Side-chain changes in a nanobody directed at a ribonuclease 3 domain

The target was the DRBM domain of ribonuclease 3 from Leptospira borgpetersenii serovar Hardjo-bovis.

Target sequence: DYKTQLQEYSQKHFKTLPVYRMKGESGPDHSKMFQVSVRIRDQWEASGYGASKKIAEQNAAKELYIRIRR

Starting nanobody, numbered sequentially along the chain: QVQLVESGGGLVQAGGSLTLSCVASGRTFSIAAMGWFRQAPGKEREFVAAIILVNGSTNYADSVKGRFTISRDDAKNTVYLQMNSLKPEETAVYYCAASRNIGNVTDPSKVDYWGQGTQVTVSS

Backbone model:
């Protein structure tokens, strides 16, 4: 679960929790795409997309986790 | 910070074609949508076309549908505007636009980054 992995990484390395924010939506009512961002402090941010806010959150966590790991 | 640089503008005869390019640099991973607006002398900046980067969905102003095509090359952080069957009233400065959000792509007040613009002149 990428939200859990990102949370553990963020607490260990930055001593803070990731913050998720709804950024927008697009498409017809029966086929909406949601955008959620995740931030860690003021230096790490990524967006995720999906058919639900929950899916978009998991995808945002995945995107940031992949980027933040070097 | 994101920088947008347009190219491809110029002089073209009515009925002709022109392709505009916009290259994004800087924190390009933060961009969710890109597009084009234009501004004729003495007029408000108006929406032309946009593309949502995650899924390639496009939006066009009614006045250009069927004649203009927006496309992208993600490997080059570049979007293109193919303009066919150009009309003299489409003479304007064309601006590349980028937004961090996928909503309201036709609203210039929601644009986070603008390019410097490229002049397109369509002669009769």
């Amino acid at each position: 679960d990428y939200k859990t992995q990102l949370q553990e990484y963020s607490q260990k390395h930055f001593k803070t929790l990731p913050v998720y924010r709804m950024k927008g939506e697009s498409g017809p009512d029966h086929s909406k795409m949601f955008q959620v961002s995740v931030r860690i402090r003021d230096q790490w941010e990524a967006s995720g997309y999906g058919a639900s806010k929950k899916i978009a959150e998991q995808n945002a966590a995945k995107e940031l986790y992949i980027r933040i790991r070097r | 910070q994101v920088q947008l640089v347009e190219s491809g503008g110029g002089l073209v005869q009515a009925g002709g074609s022109l392709t505009l390019s916009c290259v994004a640099s800087g924190r390009t991973f933060s961009i969710a949508a890109m597009g084009w607006f234009r501004q004729a002398p003495g007029k408000e900046r108006e929406f032309v076309a946009a593309i949502i980067l995650v899924n390639g969905s496009t939006n066009y102003a009614d006045s250009v549908k069927g004649r203009f095509t927006i496309s992208r090359d993600d490997a080059k952080n570049t979007v293109y505007l193919q303009m066919n069957s150009l009309k003299p009233e489409e003479t304007a400065v064309y601006y590349c636009a980028a937004s961090r959000n996928i909503g309201n792509v036709t609203d210039p007040s929601k644009v986070d980054y603008w390019g410097q613009g490229t002049q397109v002149t369509v002669s009769s």

Every structure and statement about binding here came from computational prediction rather than measurement.

1. The first variant carried I102T in CDR3 of the starting design, the initial template. I102 lay against target G24, E25, S26, M33, Q35 and Y49, and its backbone hydrogen-bonded to Q35. Modeling suggested that, upon this change, the binder lost much of its affinity. No reliable pose emerged. Threonine is smaller and more polar than isoleucine, and probably covered this stretch of the target's strands poorly.

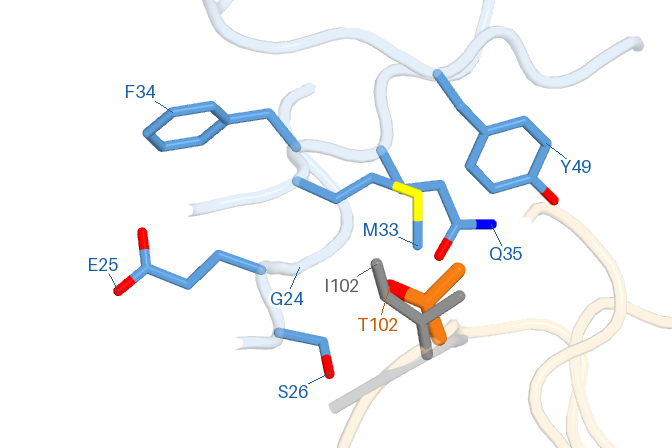
I102T overlaid on the template's pose near target S26, M33, Q35 and Y49, with the old side chain gray, the new one orange and target residues blue. These views use one predicted model apiece and draw its polar contacts as dashes; only those that persist from model to model count as bonds in the text.

2. G103D replaced a CDR3 glycine that only grazed target E25. The complex was predicted to be far less stable, and its arrangement was uncertain. A carboxylate placed beside E25 may have been repelled by it.

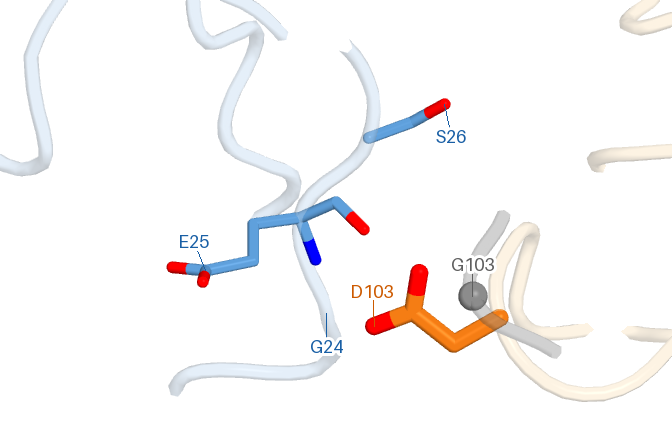
G103D overlaid on the template's pose, with target G24, E25 and S26.

3. I52K+I102L changed a CDR2 residue that brushed target S26 and M33, together with the extensively packed I102. Predicted binding strength was far below the template's, with no dependable pose. Either a charge near M33 or leucine's different branching could have been responsible.

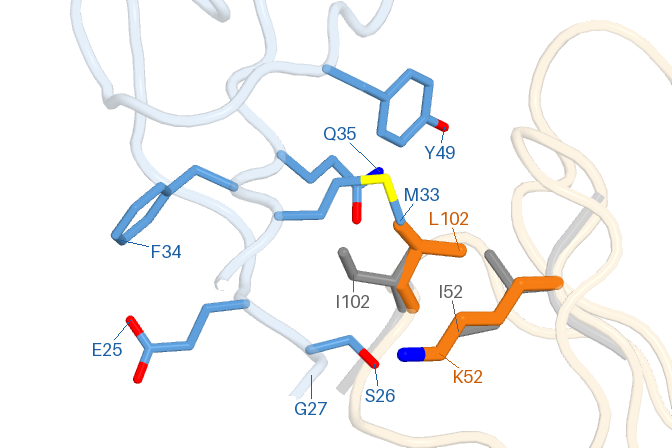
I52K+I102L overlaid on the template's pose, with target S26, M33, Q35 and Y49.

4. G103S returned to the glycine at the edge of target E25. In the model, the binder gained affinity, and this variant became the template. S103 hydrogen-bonded to the backbone of E25, and binder N101 gained a hydrogen bond to the backbone of K23, although binder R100 now sat near the like charge of K23. A small, neutral hydroxyl apparently secured the loop along this strand without the repulsion expected from aspartate.

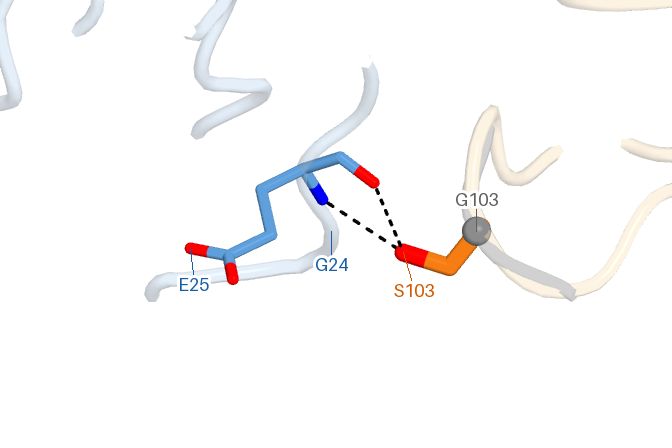
G103S beside target G24 and E25.

5. V54M+S103Y altered the CDR2 valine resting on target M33 and Y49 and the serine bonded to E25. The resulting complex was expected to be much less stable and could not be modeled with confidence. Both side chains grew, so crowding at either site was plausible, as was loss of the serine's hydrogen bond.

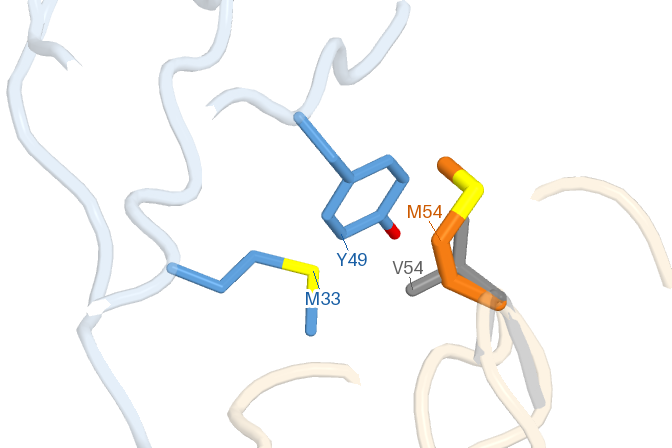
V54M overlaid on the template's pose, with target M33 and Y49.

6. I52G+I102L removed a side chain that lightly touched target S26 and again replaced the isoleucine reaching from G24 to Y49. Computed binding was far weaker than for the template, and no clear pose was found. The change shared with variant 3 cast suspicion on leucine, but both variants also lost I52, which may have supported the loops.

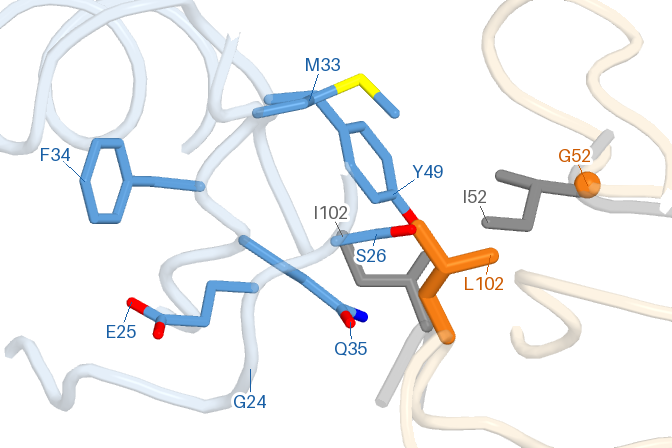
I52G+I102L overlaid on the template's pose, with target S26, M33, Q35 and Y49.

7. F29Y+A32N changed CDR1, where F29 rested against target R67, on a helix, and A32 made slight contact with Q35 and Y49. Modeling indicated a large loss of affinity and left the binding geometry unresolved. Asparagine may have been too large for the alanine's space, though the added hydroxyl at position 29 could also have contributed.

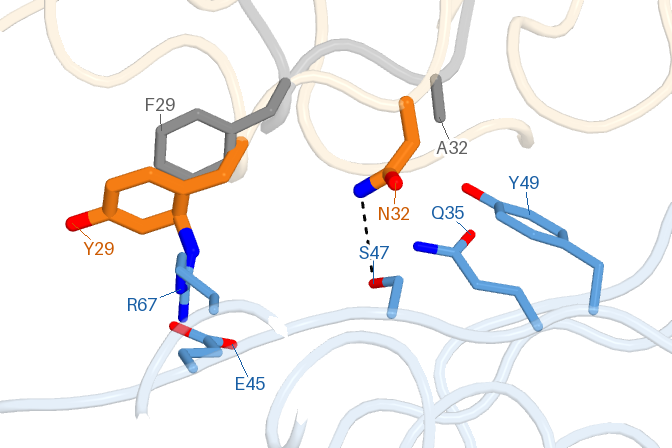
F29Y+A32N with target Q35, E45, Y49 and R67.

8. F29Q+N101H replaced the ring against target R67 and the CDR3 asparagine that lay along K23 and hydrogen-bonded to its backbone. With both changes, the complex was predicted to be less stable. H101 kept the asparagine's contacts, but Q29 scarcely reached R67, and binder I102 no longer packed against Y49. Losing an aromatic face, which suits arginine's flat charged group, was a likely cause, although an effect of histidine could not be excluded.

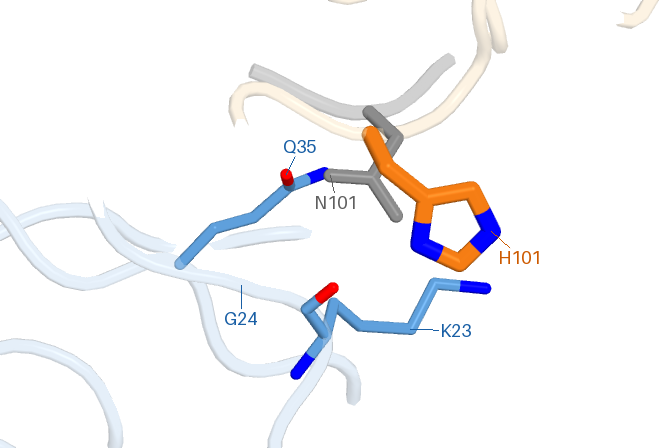
N101H with target K23, G24 and Q35.

9. V54P+R100K changed the valine on target M33 and Y49 and the CDR3 arginine that sat near K23 and bonded to Q35 through its backbone. Predicted binding strength exceeded the template's, and both changes were carried forward. P54 preserved the packing, while K100 kept the backbone bond and, though still positive, no longer approached K23 closely. Reduced repulsion or a stiffer CDR2 could explain the gain, but neither change was tested alone.

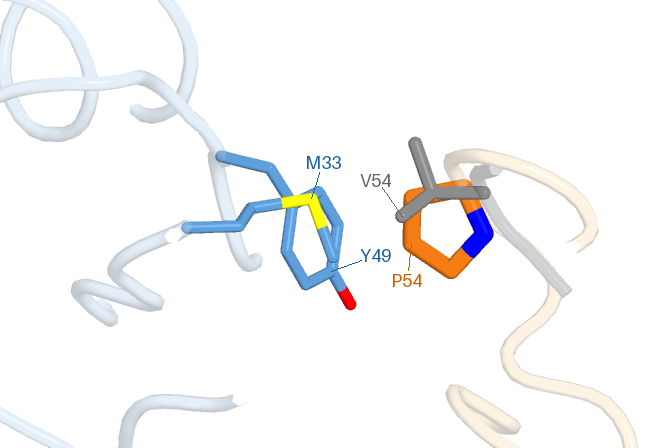
V54P with target M33 and Y49.

10. P54L+N55I altered neighboring CDR2 residues, both in contact with target M33 and the proline also with Y49. The model suggested that the binder lost much of its affinity, and it gave no trustworthy pose. Extra nonpolar bulk might seem suited to methionine and tyrosine, but it may have crowded them or distorted a turn better served by proline and asparagine.

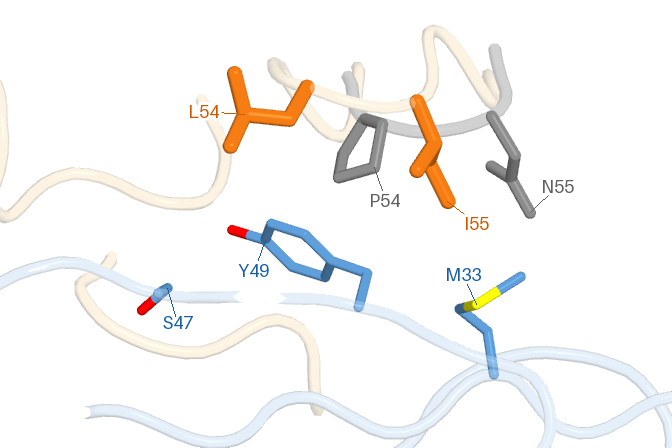
P54L+N55I with target M33, S47 and Y49.

11. A32I enlarged the CDR1 alanine that skimmed target Q35 and Y49. A far less stable complex was predicted, with no well-defined binding mode. Taken with the asparagine in variant 7, this suggested little room at position 32, whether the side chain was polar or not.

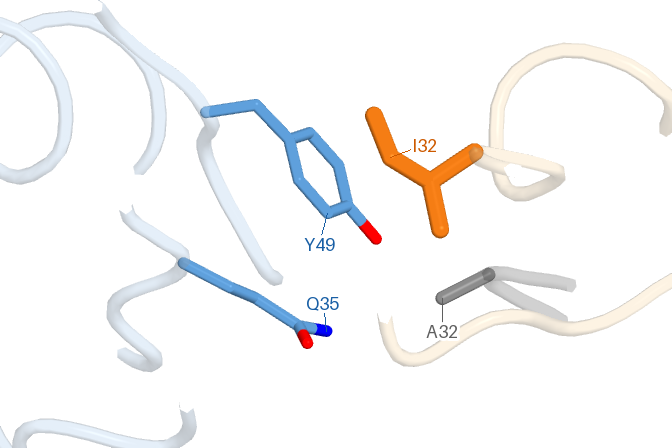
A32I with target Q35 and Y49.

12. F29W exchanged the phenylalanine against target R67 for a larger aromatic residue. Computed binding strength was about level with that of the template, which was retained. W29 also lay against R67, so either ring apparently served the arginine, with no evident benefit from the extra area.

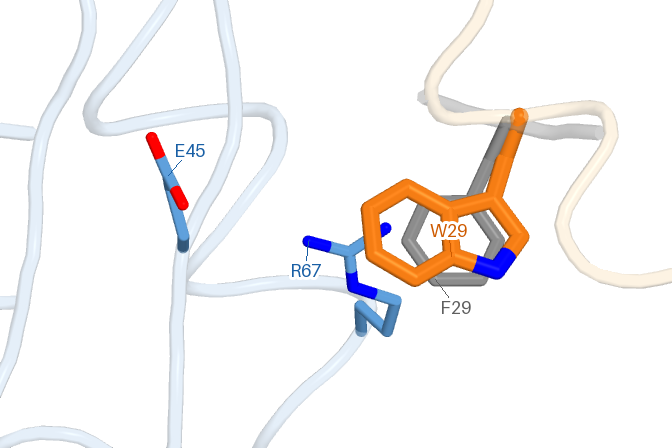
F29W with target E45 and R67.

13. K100N replaced the lysine whose backbone hydrogen-bonded to target Q35. Modeling suggested that the binder roughly retained its affinity, and K100 stayed in the template. N100 made the same bond, implying that this position worked mainly through its backbone and did not need a positive charge.

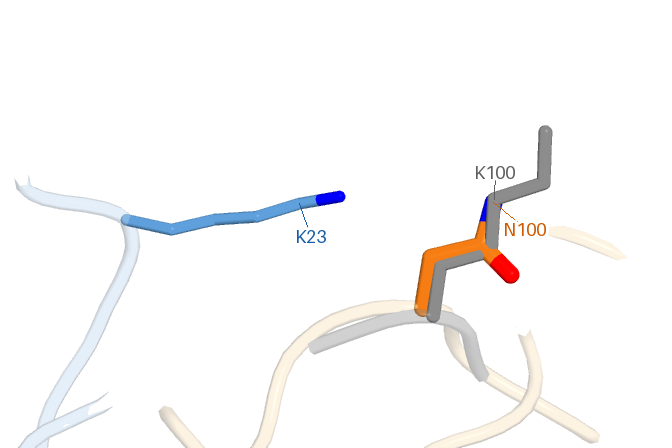
K100N with target K23.

14. P54I+I102F changed both binder residues that packed against target M33 and Y49, with I102 also contacting G24 to S26 and Q35. The complex was expected to be much less stable, and no convincing pose was obtained. Two larger side chains may have competed for the same surface, though either alone might have been disruptive.

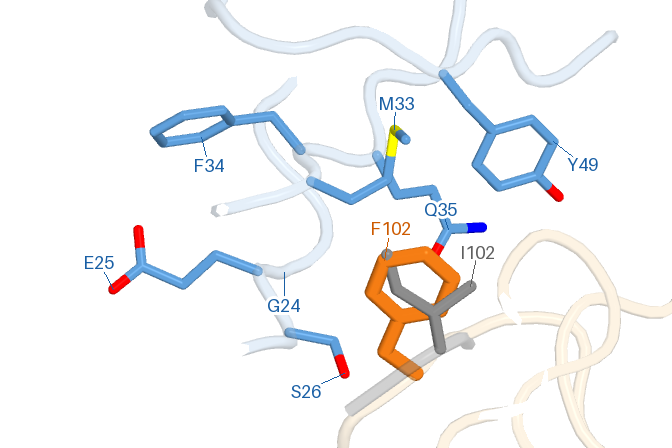
I102F with target E25, S26, M33, Q35 and Y49.

15. N101D placed a negative charge on the residue that lay along target K23 and bonded to its backbone. Predicted binding was weaker than for the template. D101 still touched K23, but the hydrogen bond disappeared and no salt bridge replaced it. Asparagine and histidine can donate a hydrogen bond to a backbone carbonyl, whereas charged aspartate cannot, which probably outweighed any attraction to the lysine.

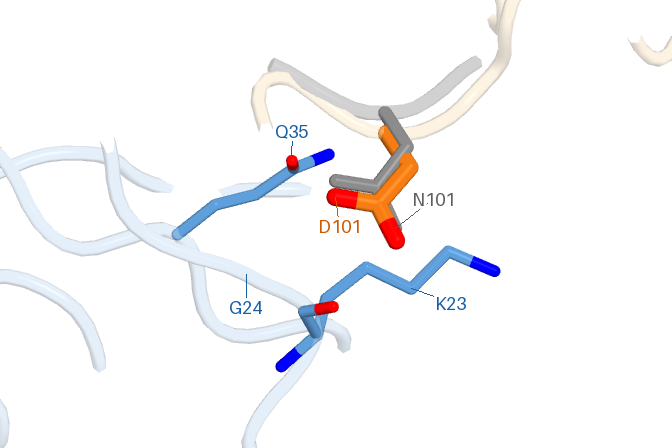
N101D with target K23, G24 and Q35.

16. F29Y+I102F combined changes at the ring against target R67 and the isoleucine spanning the strands. The modeled binder lost much of its affinity and had no reliable placement. Since tryptophan was tolerated at position 29, excess bulk at 102 seemed the likelier cause, but tyrosine had also appeared in variant 7 and was never tested alone.

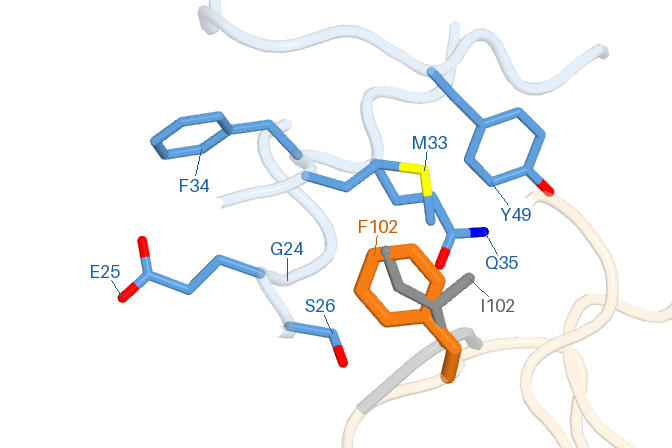
I102F with target G24, S26, M33, Q35 and Y49.

The best design overall was variant 9, carrying V54P+R100K+G103S. It was predicted to bind far more strongly than the starting nanobody, with moderate confidence in the modeled interface.

Final sequence: QVQLVESGGGLVQAGGSLTLSCVASGRTFSIAAMGWFRQAPGKEREFVAAIILPNGSTNYADSVKGRFTISRDDAKNTVYLQMNSLKPEETAVYYCAASKNISNVTDPSKVDYWGQGTQVTVSS

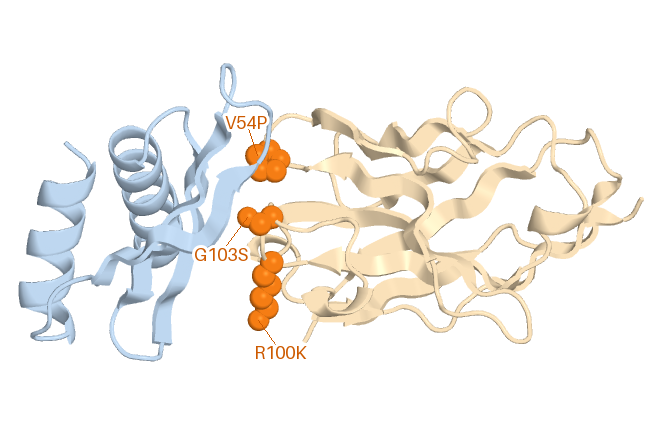
The final complex, with the target pale blue, the binder pale orange and side chains that differ from the start as orange spheres.

The predictions favored an interface carried by CDR3 along the target's strands. At its center, binder position 102 suited isoleucine, packed among target G24 to S26, M33, Q35 and Y49. On either side, neutral hydrogen-bonding residues were preferred, with N101 and the small S103 engaging the target backbone at K23 and E25. Position 100 bonded to Q35 through its own backbone and accepted lysine or asparagine. Outside CDR3, the models favored a compact nonpolar residue at 54 against M33 and Y49, N55 beside M33, a small residue at 32, and phenylalanine or tryptophan at 29 against R67.

The clearest things to avoid, each predicted to weaken binding as a single change, were aspartate at 101 or 103, threonine at 102 and isoleucine at 32. Leucine or phenylalanine at 102, larger residues at 54 and replacement of I52 also appeared unfavorable, but only in combinations that left their separate effects uncertain.